# Interface review of a minibinder against a CYTH domain-containing protein

The target is a CYTH domain-containing protein from a candidate division Zixibacteria bacterium. Its site centres on a helix bearing both nonpolar and charged side chains, bordered by loops and strands.

Target sequence: MTLPQEIEIKLDLQKEENYNRLIERFQITNKPARQENYFFDSENMDLSKNGWALRLRIEKNKSSLSLKGTTSQSSGGLAIRDEIEISISDEIARKQAENGLREGWFPDEITHIIQPIVSTGNLAPRLHFINDRHRVNYSGGDIELLFEIDRTEFADGSIDYELEIELKNQLLYQKALAEVIAFLDSVQIVTVFQKRSKFARALKKEGMA

Starting binder, 69 residues: MSSFFSSEAREFMYEAARLIQNAMEGKKSIPKEFKKLAKRFKKRFPGSKDAARLFAALARTYEREARER

Computed backbone of the complex, before any changes:
Amino acid sequence: MTLPQEIEIKLDLQKEENYNRLIERFQITNKPARQENYFFDSENMDLSKNGWALRLRIEKNKSSLSLKGTTSQSSGGLAIRDEIEISISDEIARKQAENGLREGWFPDEITHIIQPIVSTGNLAPRLHFINDRHRVNYSGGDIELLFEIDRTEFADGSIDYELEIELKNQLLYQKALAEVIAFLDSVQIVTVFQKRSKFARALKKEGMA
Amino acid sequence: MSSFFSSEAREFMYEAARLIQNAMEGKKSIPKEFKKLAKRFKKRFPGSKDAARLFAALARTYEREARER
Repeated sequence: MTLPQEIEIKLDLQKEENYNRLIERFQITNKPARQENYFFDSENMDLSKNGWALRLRIEKNKSSLSLKGTTSQSSGGLAIRDEIEISISDEIARKQAENGLREGWFPDEITHIIQPIVSTGNLAPRLHFINDRHRVNYSGGDIELLFEIDRTEFADGSIDYELEIELKNQLLYQKALAEVIAFLDSVQIVTVFQKRSKFARALKKEGMA
Repeated sequence: MSSFFSSEAREFMYEAARLIQNAMEGKKSIPKEFKKLAKRFKKRFPGSKDAARLFAALARTYEREARER
């Protein structure tokens, strides 16, 4: 049995100057989509210890509850993670962030995974961070890519800049990687792979790893 | 940018990307394979500054990933 998977290239933009170069290169004039991310776990972090991250994300008209594998299937710079994602209304997401997740709100797919690990009554928000995301289309060669240009502010006030490219199929990886390296070079950005999820970085920054 | 490169130059770029992927996976014959690819690239595209610059960007990415192991 195979769970749905997220497949993506994750790149560290290293500094604000590089992030700004992408904004300028794509002539972005609109505000980014703000994503408020809350990660729910037990006091002892039992989901994380068992390789899971339970994320509630608030984003206008795109709010969701996601269960993501924290152990990625890394393959040469390609991040592959199990992911079950359920769309929810912004109103419900906001209430869940403020009041906690309620038993019975989980679909069976998520319930079957988390119940052996932790009682849902013991889940509370343990981590929170804000991500501002621009979504821009890139065309190169015979492929089309969606670039997700991220500015993430963590609870300790630190900021990461990141470029993510989600792939529909891992067979596209070599073409996508080549196009992205060439593109970043054209705007004087060194290609540096980001090897850890935002969740993993947040855990480390807060001493909860 | 993509408009400056022939489909043949792209094939070299895709092969370089495959070698980068393999280097990140820890495969050991990659330095020799990358040197062979670089020789073939220079032979096929002598004097093309845009193609040389692009392949150099891929080569720098390969070297960085090979070092971090």

Initially, binder helix 1 lies along target Tyr173 to Glu179 and reaches Ser75 to Gly77. Binder helix 3 covers target Ile181 and Ala182, with salt bridges to Asp185 and Lys195. Every structure and outcome here is computed; none comes from measurement. Each step modifies the best design so far, called the reference, and is compared with it.

## Step 1: M1I/S2A/Q21E

M1I/S2A/Q21E is strongly disfavored by the calculation. At the binder's N-terminus, Ile1 settles against target Arg25 and Phe26, while Ala2, like the serine, only grazes Ser139. In helix 1, Glu21 keeps the hydrogen bond to target Gln174 but leaves Gly76, and nearby binder Met24 loses target Gly77 and Phe193. That lost packing may outweigh the new contacts.

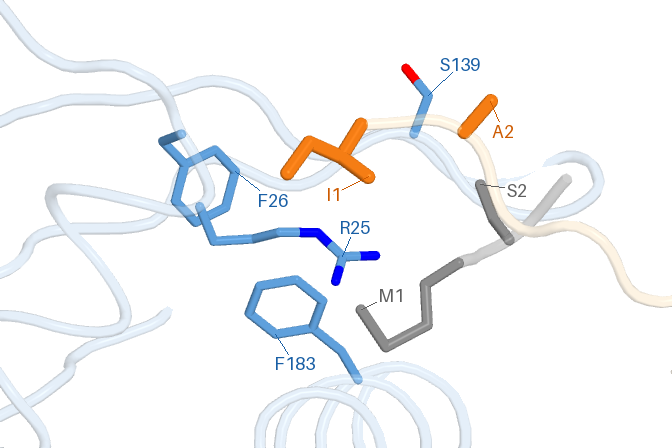
M1I/S2A near target Arg25, Phe26 and Ser139, with the old binder laid onto the new pose (old side chains gray, new ones orange, target residues blue). These views use one predicted model apiece and draw its polar contacts as dashes; some don't hold up in repeat predictions, and the text doesn't count them.

## Step 2: R10Y/A17T

With R10Y/A17T, both in helix 1, the modelled interface deteriorates sharply, and no reliable pose emerges. Tyrosine cannot reproduce the salt bridge from binder Arg10 to target Glu179. Branched threonine may also crowd the spot where binder Ala17 meets target Gln174, Leu177 and Ala178.

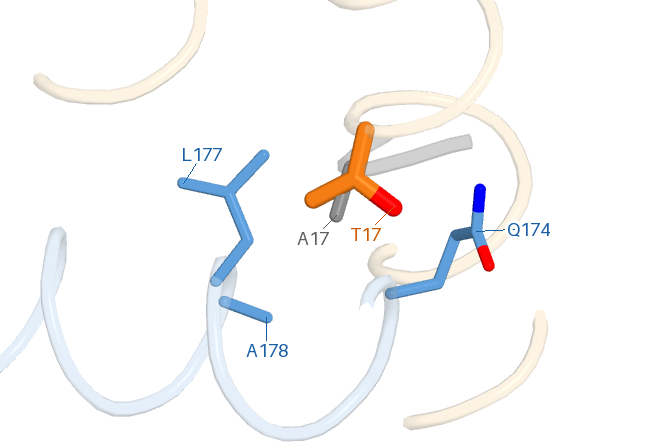
A17T beside target Gln174, Leu177 and Ala178.

## Step 3: R10Y/R18D/E65Y

The calculation heavily disfavors R10Y/R18D/E65Y and cannot place the binder with confidence. In the reference, binder Arg10 and Glu65 pair with target Glu179 and Lys195, respectively, while binder Arg18 rests on target Gln174. Removing complementary charges from both contacting helices is a plausible cause.

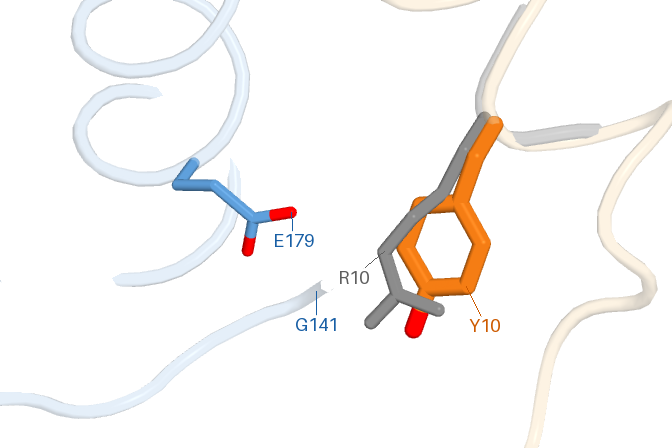
R10Y near target Gly141 and Glu179, with the variant laid onto the reference pose.

## Step 4: L54W/R64H

L54W/R64H, in helix 3, makes the modelled interface much worse. Binder Trp54 touches target Ala182 just as leucine does, and binder His64 gains packing against target Val192. In helix 1, however, Gln21 and Met24 lose target Gly76 and Gly77, respectively. The bulky indole may disturb how the helices sit, though these modest changes hardly explain so large a decline.

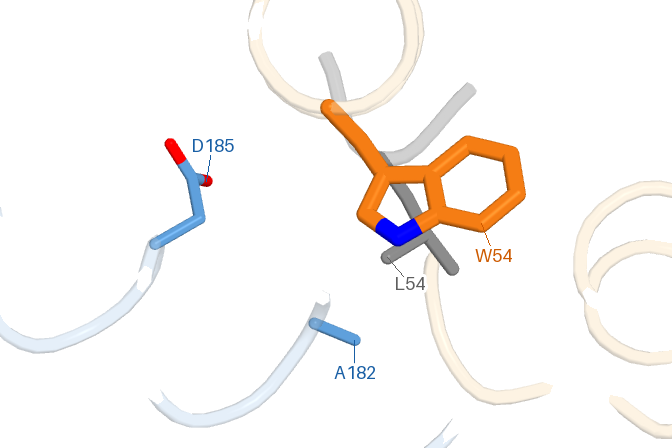
L54W beside target Ala182 and Asp185.

## Step 5: R10K/L58M

R10K/L58M is favored by the calculation and becomes the reference. Binder Lys10 forms a salt bridge with target Asp142, replacing the arginine's bridge to Glu179. In helix 3, flexible Met58 retains target Ile181 and also reaches Ala178. Hydrogen bonds appear from the binder's Met1 backbone to target Glu179 and from binder Tyr14 to target Asp142. Both charge pairing and fuller nonpolar packing could contribute.

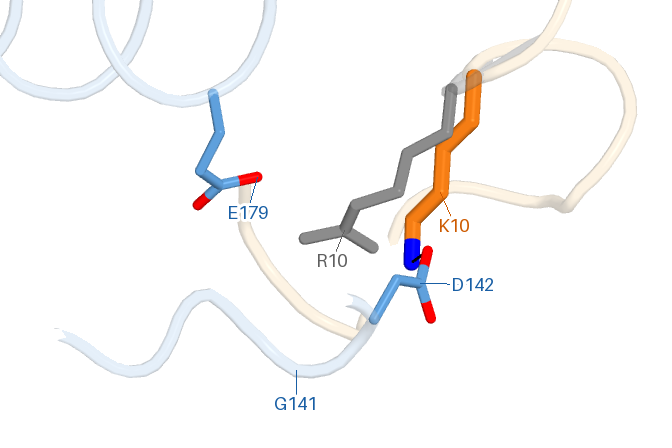
R10K with target Gly141, Asp142 and Glu179.

## Step 6: Y14N/E25K/E65H

Under Y14N/E25K/E65H the modelled interface deteriorates greatly, leaving the pose uncertain. Asparagine lacks the ring that binder Tyr14 lays against target Lys175 and Ala178. E25K reverses a charge beside target Ser75 and Gly76, and E65H removes an acidic partner of target Lys195. Any of these could be responsible.

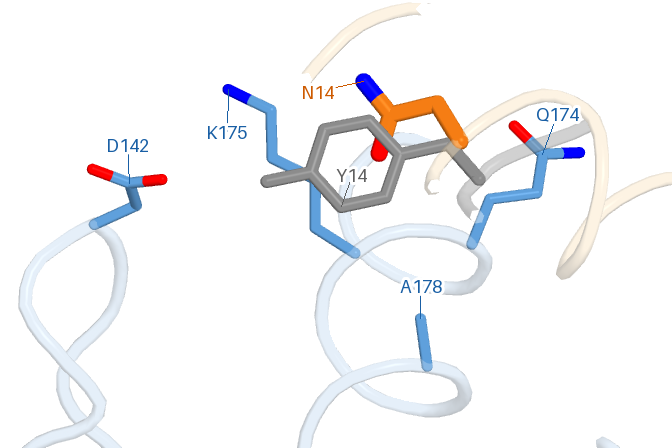
Y14N near target Asp142, Lys175 and Ala178, with the variant laid onto the reference pose.

## Step 7: K10R/L54S

K10R/L54S is markedly disfavored by the calculation, and the binder adopts a different pose. Its Arg10 pairs with target Glu179 instead of Asp142. Binder Ser54 hydrogen-bonds to the backbone of target Thr191, whereas leucine covers Ala182. Since arginine is compatible with the starting pose, losing the nonpolar leucine seems the likelier cause of the move.

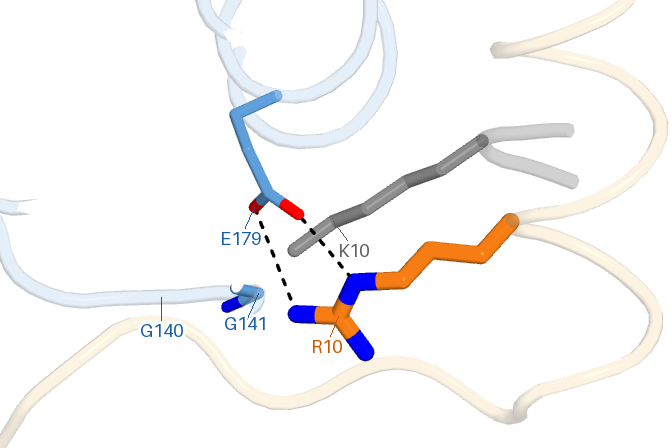
K10R near target Gly140, Gly141 and Glu179, with the old binder laid onto the new pose.

## Step 8: A17R/Q21R

The calculation strongly disfavors A17R/Q21R and finds no dependable arrangement. Binder Ala17 sits against target Gln174 and Leu177, while binder Gln21 fits beside target Gly76 and Tyr173. Long, charged arginines are probably hard to accommodate where the helices approach so closely.

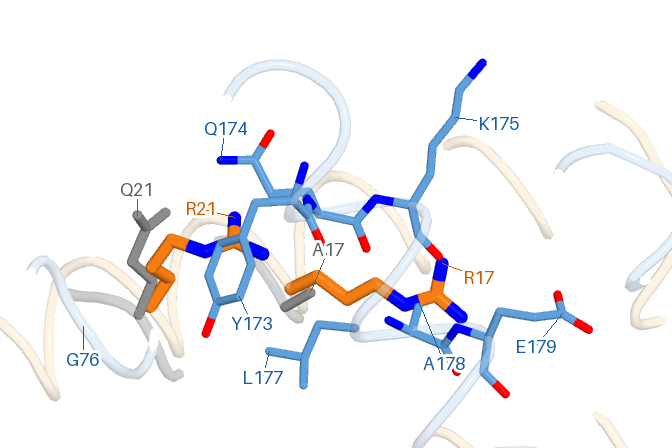
A17R/Q21R near target Gly76, Tyr173, Gln174 and Leu177, with the variant laid onto the reference pose.

## Step 9: K10I/A57L/E65Y

K10I/A57L/E65Y brings a large deterioration of the modelled interface, with no trustworthy pose. The binder gives up the charges with which Lys10 and Glu65 engage target Asp142 and Lys195. In helix 3, Leu57 would also put extra nonpolar bulk against target Asp185, which may add to the cost.

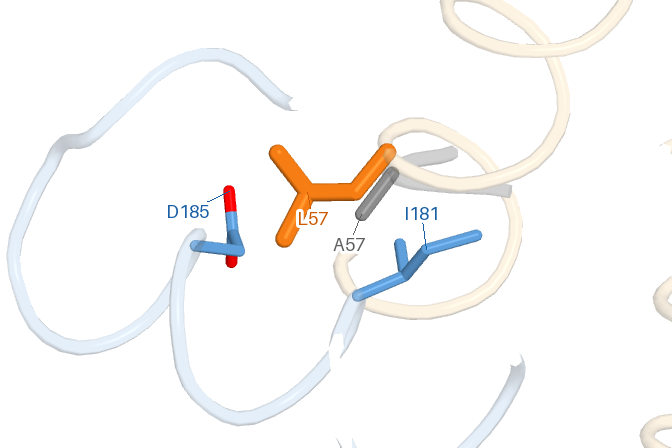
A57L near target Ile181 and Asp185, with the variant laid onto the reference pose.

## Step 10: R53K/R64K

R53K/R64K is strongly disfavored by the calculation despite conserving charge in helix 3. Binder Lys53 loses the salt bridge to target Asp185, and binder Lys64 only brushes target Val192, where arginine packs. The hydrogen bond from binder Tyr14 to target Asp142 also disappears. Arginine's longer reach and broad guanidinium group probably matter at one or both positions.

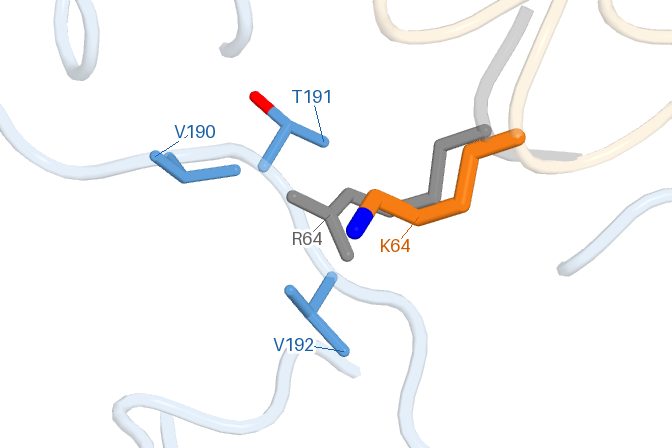
R64K beside target Val190, Thr191 and Val192.

## Step 11: F4N/K27R/T61I

With F4N/K27R/T61I the modelled interface improves, and all three replacements join the reference. Binder loop positions 4 and 27 make no lasting target contact before or after. In helix 3, Ile61 keeps the threonine's contacts with target Ile181 and Thr191, but not Phe193.

Elsewhere, binder Met1 gains packing on target Glu179 and Ala182, and binder Leu54 on target Ile181, while binder Ala57 and Arg60 release target Asp185. Exchanging a hydroxyl for hydrocarbon beside target Ile181 is a plausible benefit, but the loop replacements may also contribute.

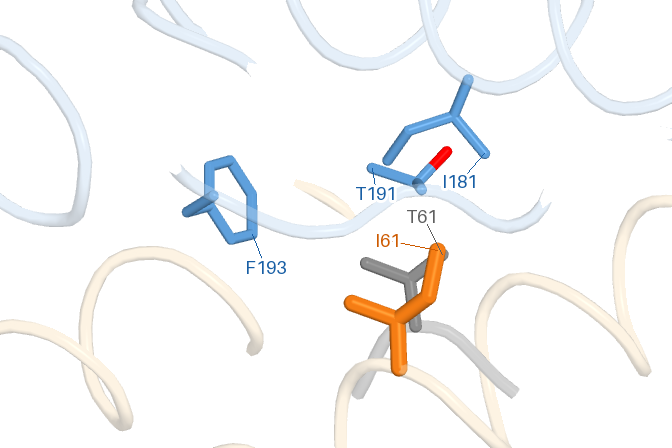
T61I with target Ile181, Thr191 and Phe193.

## Step 12: M1L/R18Q/M58V

M1L/R18Q/M58V causes the modelled interface to deteriorate substantially. Binder Leu1 retains target Ala182 but loses Ala178 and Glu179. The short binder Val58 scarcely reaches target Ile181, whereas methionine spans it and Ala178. A new hydrogen bond from binder Gln18 to target Gln174 apparently cannot offset the thinner packing.

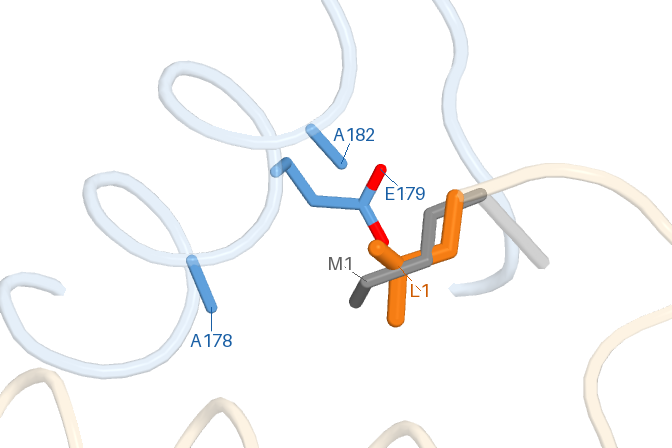
M1L beside target Ala178, Glu179 and Ala182.

## Step 13: A17Y/Q21H/R53H

The calculation disfavors A17Y/Q21H/R53H. Binder Tyr17 packs broadly along the target helix and hydrogen-bonds to its Tyr173, but the pose shifts and binder Met1 loses target Glu179 and Ala182. Binder His21 lacks the hydrogen bond to target Gln174, and binder His53 the salt bridge to target Asp185. The large tyrosine may gain its contacts by displacing others.

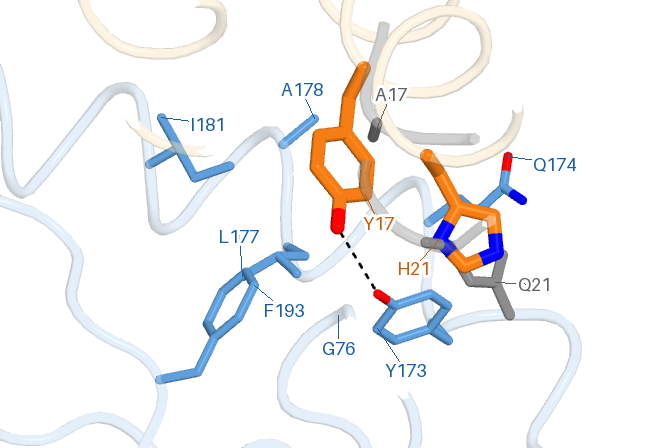
A17Y/Q21H among target Gly76, Tyr173, Gln174, Leu177, Ala178 and Ile181.

## Step 14: Y14A/Q21L

After Y14A/Q21L, the modelled interface deteriorates. Binder Ala14 is too small to cover target Lys175 and Ala178 as tyrosine does. Binder Leu21 lies against target Tyr173 and Leu177 but cannot hydrogen-bond to Gln174, and binder Glu25 loses target Ser75. Helix 1 thus appears to give up both useful packing and polar anchoring.

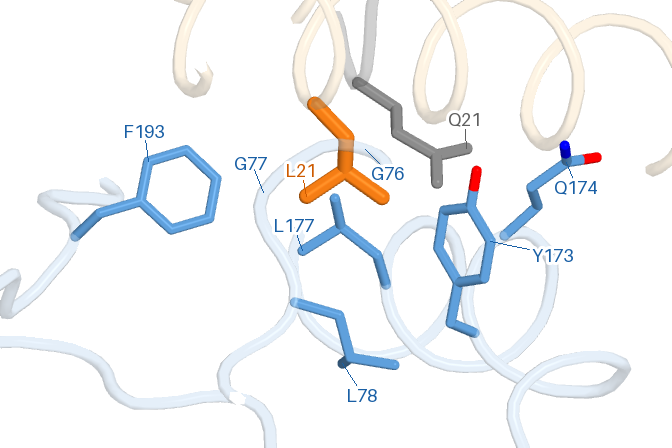
Q21L near target Gly76, Tyr173, Gln174 and Leu177.

## Step 15: M1Y/I61L

M1Y/I61L is heavily disfavored by the calculation. Binder Tyr1 abandons the methionine's place on target Ala178, Glu179 and Ala182 and merely skims Ser186. Binder Leu61 keeps target Ile181 and Thr191 and adds Phe193. The contacts point toward the N-terminal loss, although neither replacement is tested alone.

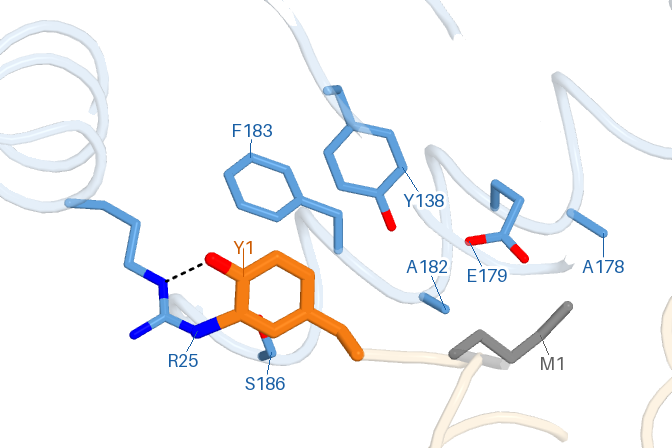
M1Y with target Ala178, Glu179, Ala182 and Ser186.

## The final design: F4N/R10K/K27R/L58M/T61I

The best design combines the replacements from steps 5 and 11. The calculation favors it greatly over the start and predicts its interface with confidence.

Final sequence: MSSNFSSEAKEFMYEAARLIQNAMEGRKSIPKEFKKLAKRFKKRFPGSKDAARLFAAMARIYEREARER

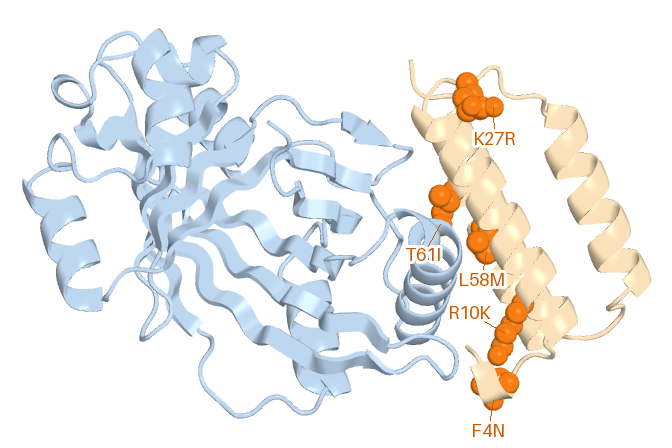
The final complex, with the target pale blue, the binder pale orange and the side chains of F4N/R10K/K27R/L58M/T61I as orange spheres.

## What this target wants from a binder

Every step combines replacements, so preferences at individual positions are inferences. The predictions favor nonpolar coverage of target Leu177, Ala178, Ile181 and Ala182. The binder supplies it with a small Ala17, an aromatic Tyr14, flexible Met1 and Met58, and aliphatic Leu54 and Ile61. Its Ile20 and Met24 extend the patch to target Phe193.

Around this patch, the predictions favor matched polar partners: binder Lys10 for target Asp142, Gln21 for target Gln174, Glu25 for target Ser75, Arg53 for target Asp185, Arg64 for the target's Thr191 backbone, and Glu65 and Glu68 for target Lys195.

They disfavor designs that enlarge binder position 17, shrink 14 or 58, put serine or tryptophan at 54, remove the charge at 10 or 65, or replace Met1 or Gln21. Even exchanging the arginines at 53 and 64 together for lysine is predicted to be costly.